# Mutating a nanobody against a Mycolicibacterium DUF4242 protein

The target, a DUF4242 domain-containing protein: MSNTALGDSCYLVEWYRREVTARPLDETVAKLDSAIEAMRAEGSAVRLLVALTARSDQVLYSVFAASSPDAVRQACERAGLPVERLTAGIEISHDMRAVSQ

The starting nanobody: QVQLQESGGGLEQPGGSLRLSCATSGVDFNAFMLGWYRQAPGKQRELVATFILQRIKIYADFVEGRFTISRDNAKNTVYLQMNGLRPEDTAVYYCHAATLDASGGDLDPYWGQGTQVTVSS

A model of the two together, with the target as the first chain:
Amino acid sequence: MSNTALGDSCYLVEWYRREVTARPLDETVAKLDSAIEAMRAEGSAVRLLVALTARSDQVLYSVFAASSPDAVRQACERAGLPVERLTAGIEISHDMRAVSQ
Amino acid sequence: QVQLQESGGGLEQPGGSLRLSCATSGVDFNAFMLGWYRQAPGKQRELVATFILQRIKIYADFVEGRFTISRDNAKNTVYLQMNGLRPEDTAVYYCHAATLDASGGDLDPYWGQGTQVTVSS
């Protein structure tokens, strides 16, 4: 059984500024994808796994897979979306899901 | 209709422990986020710990390994075990969920009313 599911590390980024959260999500994703593509061409491994808004809370959430938090910050900066909150995650193993009982 | 009810807060000494519980109803446990935020007086609400899509646990840096998020699917309850409590952990702790709306294009956030945690110096 594999004890790994996704890449090395995952990161949650939150944006609260209206300049970010009021924009159409598709436009924001396109900017992030362009920045990630450019970074991939330069040898940096960053992937956007999901991006979703909660408009009633004025927040945009994105989850990235990357080798370091600096790579995530770079992707966001290049996209014109400087990180507001960045928090490292830990991928959940099958054993950890069972422990929740 | 979604309901989130926190319990388990209280007064504790530094180095002590508390276990927060959040009983949920109407929340799909495949929610994008299910976890805990906190807000101290005069500060912005901040993430403490959350599940992302049941696949990722996120812990804020200030947790420093002291807190553990867990869930009991049979009871529809998410927990925050808080060990090694410090005075700076004093805050109202909110259960939080974010799930896709009916259109699938946005998240509907849900917040509990909060439970007070006070760590006296």
């Amino acid at each position: 059984m594999s004890n790994t599911a996704l890449g090395d590390s995952c990161y949650l980024v939150e944006w609260y500024r209206r300049e970010v959260t009021a924009r159409p999500l598709d436009e924001t994703v396109a900017k992030l994808d362009s920045a990630i593509e450019a970074m991939r061409a330069e040898g940096s491994a960053v992937r956007l796994l999901v991006a979703l808004t909660a408009r009633s809370d004025q927040v945009l959430y994105s989850v990235f897979a990357a080798s370091s938090p600096d790579a995530v910050r770079q992707a966001c900066e290049r996209a014109g979306l400087p990180v507001e909150r960045l928090t490292a995650g830990i991928e959940i193993s099958h054993d950890m899901r069972a422990v929740s009982q | 209709q979604v309901q989130l009810q926190e319990s388990g807060g209280g007064l504790e000494q530094p180095g002590g422990s508390l276990r927060l519980s959040c009983a949920t109803s109407g929340v799909d446990f495949n929610a994008f986020m299910l976890g805990w935020y906190r807000q101290a007086p005069g500060k912005q609400r901040e993430l403490v710990a959350t599940f992302i899509l049941q696949r990722i646990k996120i812990y804020a840096d200030f947790v420093e390994g002291r807190f553990t998020i867990s869930r009991d699917n049979a009871k529809n309850t998410v927990y925050l075990q808080m060990n090694g409590l410090r005075p700076e952990d004093t805050a109202v702790y909110y259960c939080h969920a974010a799930t896709l709306d009916a259109s699938g294009g946005d998240l509907d956030p849900y917040w509990g009313q909060g439970t007070q945690v006070t760590v006296s110096s």

The site is mostly β-strand. The nanobody's CDR1 and CDR3 loops cover a hydrophobic patch around target Leu52 and Tyr61, while CDR2 pairs backbone to backbone with target Ile90 and Ile92.

All structures and binding effects here are computed from modelled interfaces, not measured. Numbering runs sequentially along each chain. Mutations are always in the nanobody, and each design is compared with the template, the best so far.

## Alanine in place of Gly105, tyrosine in place of Leu107

Problem: Gly105 grazes target Thr53. Leu107 bonds to that residue's backbone and nestles against target Leu52, Ala54 and Tyr61. Do these mutations impair binding?

Solution: Yes, predicted binding is badly impaired, and no reliable pose emerges. Tyrosine may be too bulky, though losing glycine's flexibility could also matter.

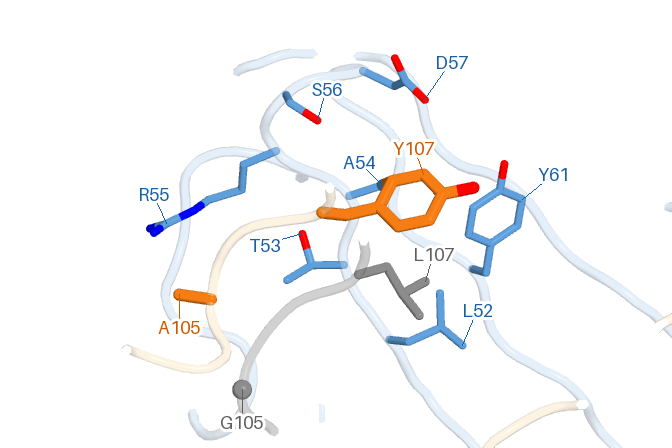
Tyr107 and Ala105 near target Leu52, Thr53 and Tyr61, with old side chains gray, new ones orange and target residues blue. In every panel, a dashed line is a polar contact in that particular model; the discussion ignores those that don't recur across predictions.

## Serine in place of Asp106, asparagine in place of Leu107

Problem: Asp106 hydrogen-bonds to target Thr53 and the backbone of target Arg55, while Leu107 covers the hydrophobic patch. Is this variant worse than the template?

Solution: Yes, it is predicted to be far worse, and its placement is uncertain. Polar asparagine probably suits the patch poorly, but serine may share the blame.

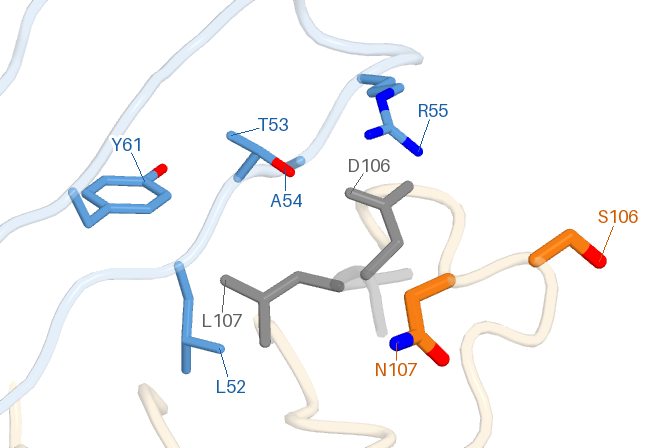
Asn107 and Ser106, overlaid on the template's pose, near target Leu52, Thr53 and Arg55.

## Isoleucine in place of Met33, valine in place of Ile56

Problem: Met33 rests on target Tyr61, and Ile56 on target Cys10 and Gly89. Does binding survive intact?

Solution: No, predicted binding weakens sharply. Both mutations keep hydrophobic character, so shape may matter, but there is no dependable structure to confirm it.

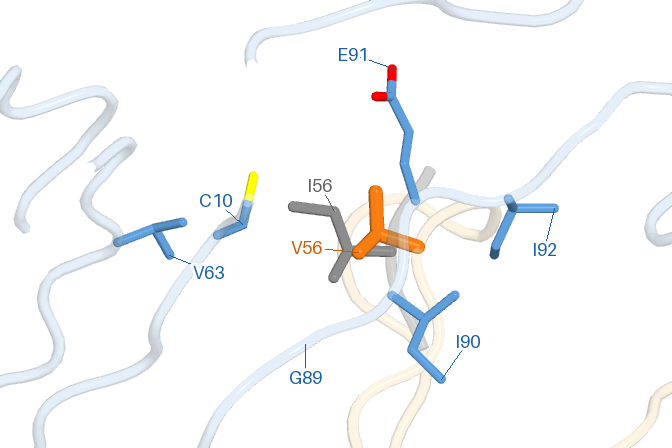
Val56, overlaid on the template's pose, near target Cys10 and Gly89.

## Isoleucine in place of Lys57, alanine in place of Leu107

Problem: Lys57 pairs with the backbone of target Ile90 and touches target Ile92. Leu107 sits on the hydrophobic patch. Should this design be a priority?

Solution: No, predicted binding falls. Ile57 preserves lysine's contacts. Ala107 keeps its backbone bond but no longer reaches target Tyr61, and some CDR2 packing disappears. Alanine probably underfills the patch.

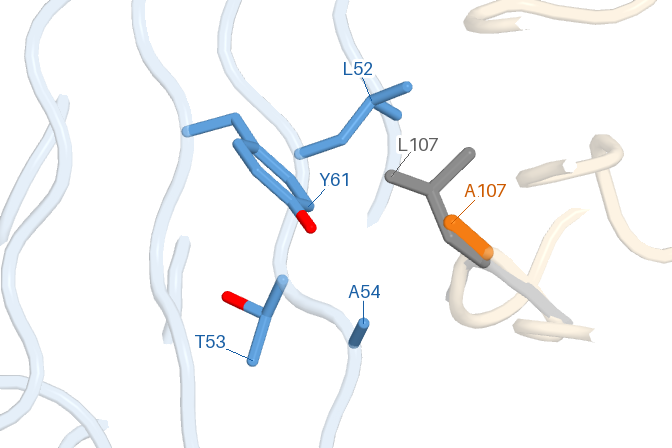
Ala107 with target Leu52, Thr53, Ala54 and Tyr61.

## Isoleucine in place of Lys57

Problem: Lys57 lies along target Ile90 and Ile92. Does this mutation alone make the nanobody less effective?

Solution: No, it is predicted to be about equally effective, and the template stays. The contacts persist, apparently without needing lysine's charge. This points to Ala107 as the cause of the previous loss.

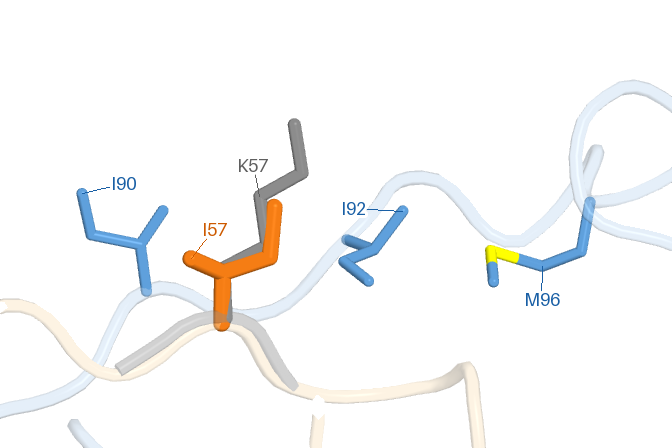
Ile57 with target Ile90, Ile92 and Met96.

## Threonine in place of Ile58, leucine in place of His96

Problem: Ile58 contacts target Leu12, Thr87 and Gly89, while His96 brushes target Tyr61. Are these mutations likely to hurt?

Solution: Yes, the predicted harm is large. With no trustworthy pose, the effect of a more polar position 58 cannot be separated from that of losing histidine.

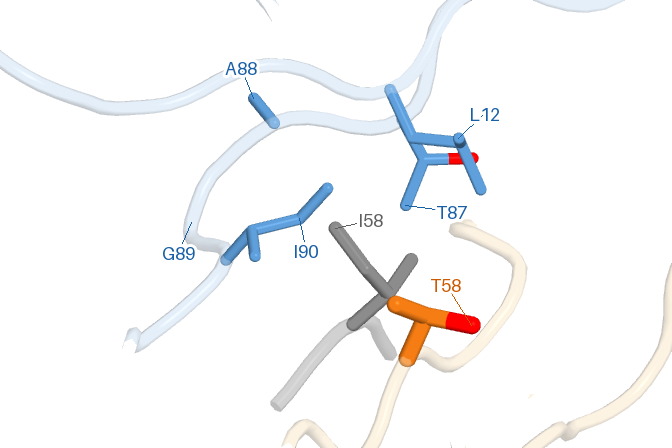
Thr58 with target Leu12, Thr87 and Gly89.

## Valine in place of Arg55

Problem: The nanobody's Arg55 pairs with the backbone of target Ile92. Does valine impair binding?

Solution: No, it improves predicted binding, and this design becomes the template. Val55 pairs with target Ser93 instead and leans on target Met96, while nanobody Phe51, Ile52 and Ile56 give up some packing. The new hydrophobic contact may outweigh those losses.

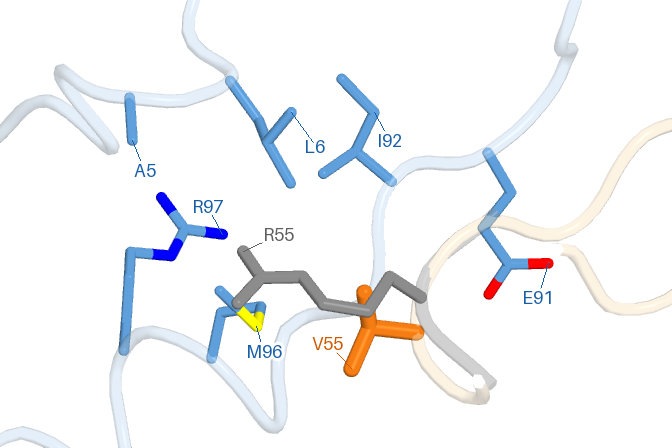
Val55 with target Glu91, Ile92 and Met96.

## Leucine in place of Phe32, phenylalanine in place of Leu107

Problem: Phe32 covers target Val50, Leu52, Tyr61 and Val63, sharing the patch with Leu107. Is this variant worse than the template?

Solution: Yes, predicted binding is much worse, with no convincing pose. Exchanging these side chains preserves overall hydrophobicity, which suggests that at least one position needs a particular shape.

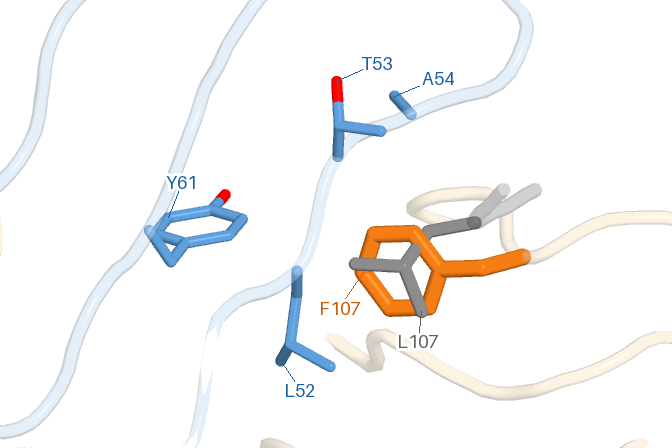
Phe107 with target Leu52, Ala54 and Tyr61.

## Phenylalanine in place of Leu53, arginine in place of Ile58

Problem: Leu53 has no lasting target contact, and Ile58 meets target Leu12 and Thr87. Does binding survive intact?

Solution: No, computed binding drops steeply and the pose is unresolved. A long, charged arginine may fit poorly beside target Leu12, although phenylalanine could contribute.

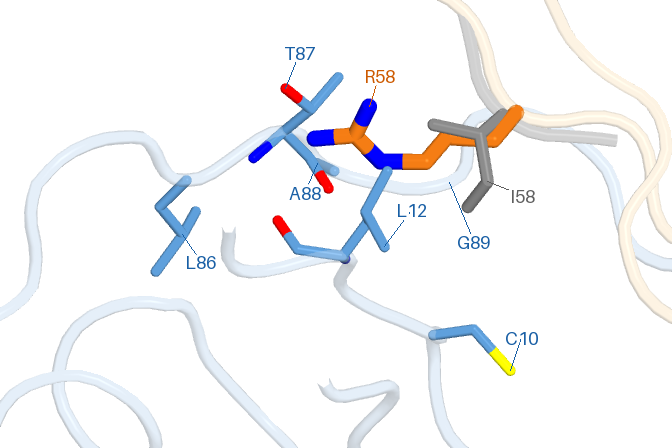
Arg58, overlaid on the template's pose, near target Leu12 and Thr87.

## Isoleucine in place of Lys57, alanine in place of Ile58

Problem: In this template, Lys57 forms a backbone bond and a salt bridge with target Glu91. Ile58 rests on target Leu12 and Thr87. Should this design be a priority?

Solution: Yes, predicted binding rises greatly, making this the new template. Ile57 pairs with target Ile90 and lies against target Ile92, while Ala58 only skims target Thr87 through Gly89. Nanobody Phe51 and Ile52 regain their packing and Val55 pairs with target Ile92, though Asp106 loses its bond to target Thr53.

A smaller residue 58 may let CDR2 settle along the strand. Ile57 was neutral on the earlier template, but neither mutation is isolated on this one, so the credit goes to the pair.

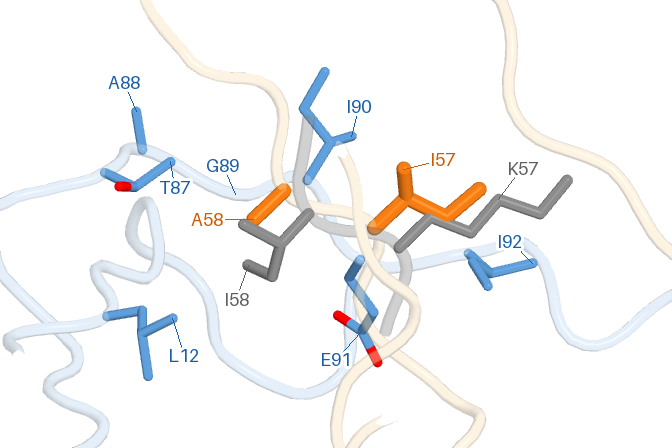
Ile57 and Ala58 with target Leu12 and Thr87 through Ile92.

## Methionine in place of Asp106

Problem: Asp106 lies against target Arg55 and hydrogen-bonds to its backbone. Does methionine make the nanobody less effective?

Solution: Yes, it is predicted to be far less effective. Met106 touches target Thr53 and Arg55, but the hydrogen bond is gone. Packing apparently cannot replace that bond or the negative charge near arginine.

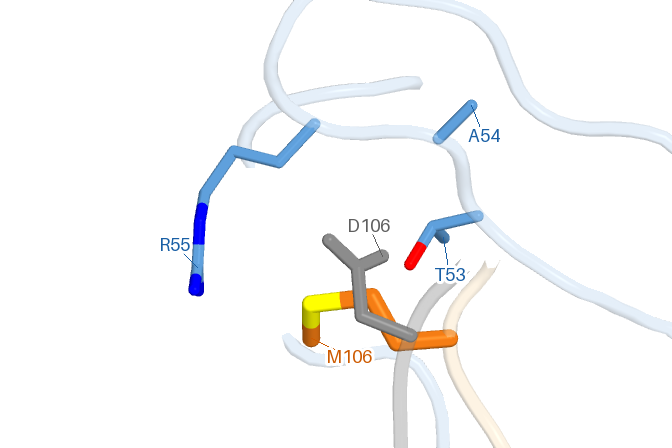
Met106 with target Thr53, Ala54 and Arg55.

## Tryptophan in place of Gln54

Problem: Gln54 makes only glancing contact with target Ile92. Is tryptophan likely to hurt?

Solution: No, the predicted interaction stays about the same, and the template is kept. Trp54 is equally peripheral, so its extra surface probably goes unused.

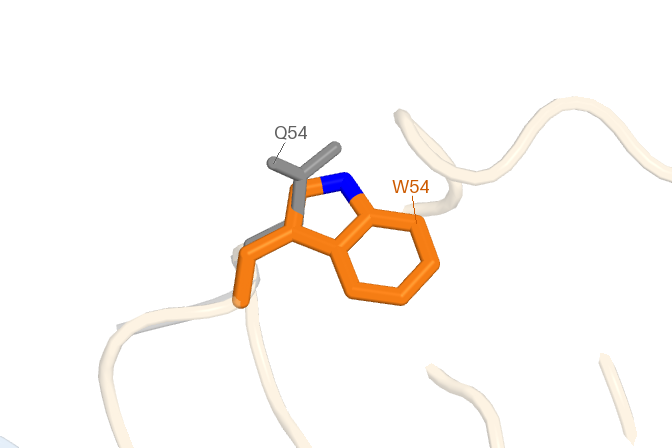
Trp54, with no target residue close enough to draw.

## Threonine in place of Val55

Problem: Val55 pairs with the backbone of target Ile92. Does threonine impair binding?

Solution: No, predicted binding is essentially intact, and the template retains valine. Thr55 keeps the pairing, though nanobody Arg45 loses a backbone bond to target Arg85. Threonine's similar branched shape may explain the tolerance.

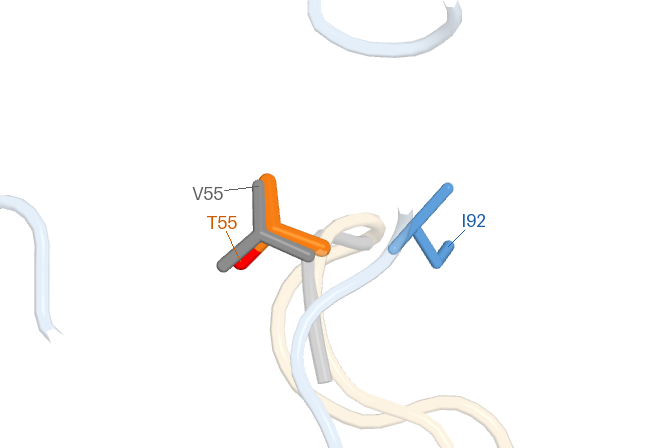
Thr55 with target Ile92.

## Valine in place of Phe32, leucine in place of Pro109

Problem: Phe32 contacts target Leu52, Tyr61 and Val63, and Pro109 meets target Ala54 and Asp57. Is this variant worse than the template?

Solution: Yes, predicted binding is far worse. Val32 reaches only target Leu52, and Leu109 trades target Asp57 for Gln58. Nanobody Asp106 and Trp111 lose their hydrogen bonds. New polar contacts, including a salt bridge from Asp101 to target Arg55, apparently cannot compensate. Either mutation could be responsible.

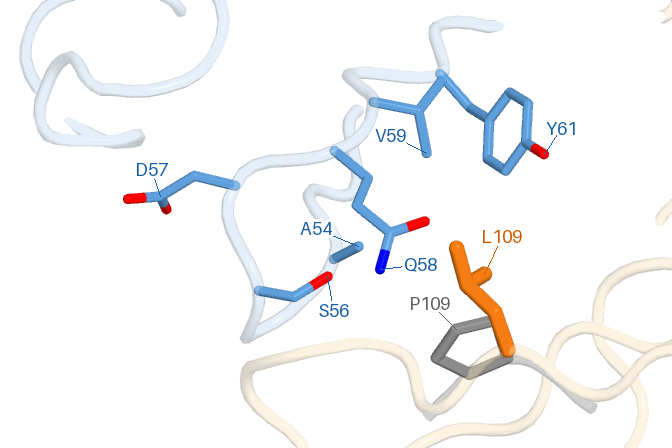
Leu109 with target Ala54, Asp57 and Gln58.

## Valine in place of Leu107

Problem: Leu107 fits against target Leu52, Thr53, Ala54 and Tyr61. Does binding survive intact?

Solution: No, predicted binding weakens greatly. Val107 keeps most of the packing and adds a backbone bond to target Arg55, and nanobody His96 bonds to target Tyr61. However, nanobody Arg45, Asp106 and Trp111 lose hydrogen bonds. The shorter side chain may shift the loop at its neighbors' expense.

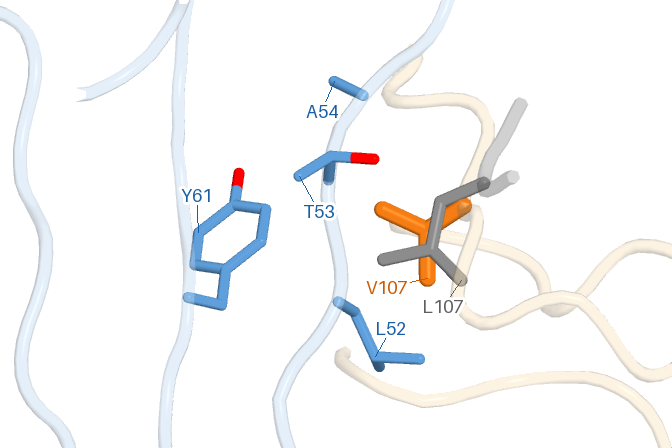
Val107 with target Leu52, Thr53, Ala54 and Tyr61.

## Leucine in place of Ile57

Problem: Ile57 pairs with target Ile90 and presses against target Ile92. Should this design be a priority?

Solution: No, predicted binding falls sharply, leaving no credible pose. Isoleucine's β-branching may support strand pairing in this template. Unbranched lysine did about as well in the starting design, however, so any such preference depends on context.

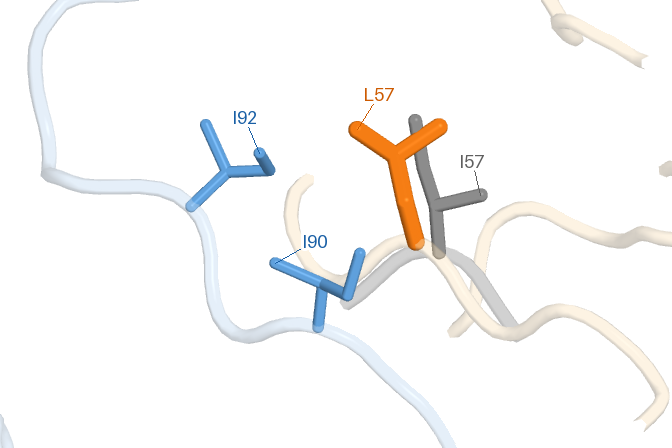
Leu57 with target Ile90 and Ile92.

## What this target wants from a binder

The best design carries valine in place of Arg55, isoleucine in place of Lys57 and alanine in place of Ile58. It is predicted to bind far better than the start, with a confidently modelled interface.

Its sequence: QVQLQESGGGLEQPGGSLRLSCATSGVDFNAFMLGWYRQAPGKQRELVATFILQVIIAYADFVEGRFTISRDNAKNTVYLQMNGLRPEDTAVYYCHAATLDASGGDLDPYWGQGTQVTVSS

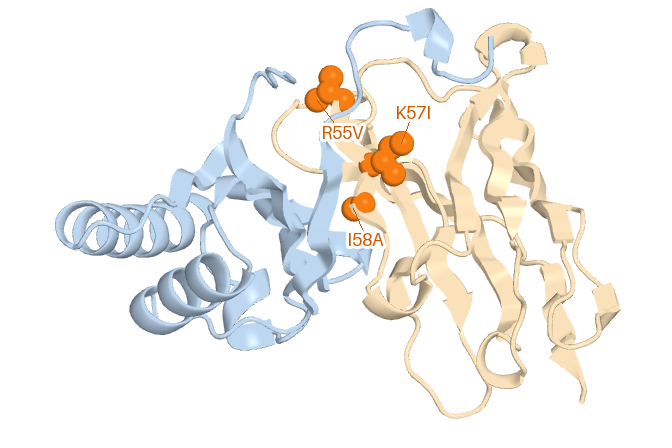
The final complex, with the target pale blue, the nanobody pale orange and side chains that differ from the start as orange spheres.

On the patch around target Leu52 and Tyr61, the predictions favor closely fitted hydrophobic side chains: nanobody Phe32 and Leu107, supported by Met33 and Leu100. Every design replacing Leu107 fares worse, even with valine alone. Nearby, they favor a short hydrogen-bond acceptor, Asp106, over methionine.

Along target Ala88 to Ile92, they favor CDR2 backbone pairing, with valine or threonine at nanobody position 55 and Ile57 combined with a small Ala58. Position 54 tolerates bulk without benefit.

They argue against leucine at nanobody position 57 and, less certainly because those mutations came in pairs, against shrinking Phe32 or making position 58 polar or charged. At this interface, similar hydrophobic residues should not be assumed interchangeable.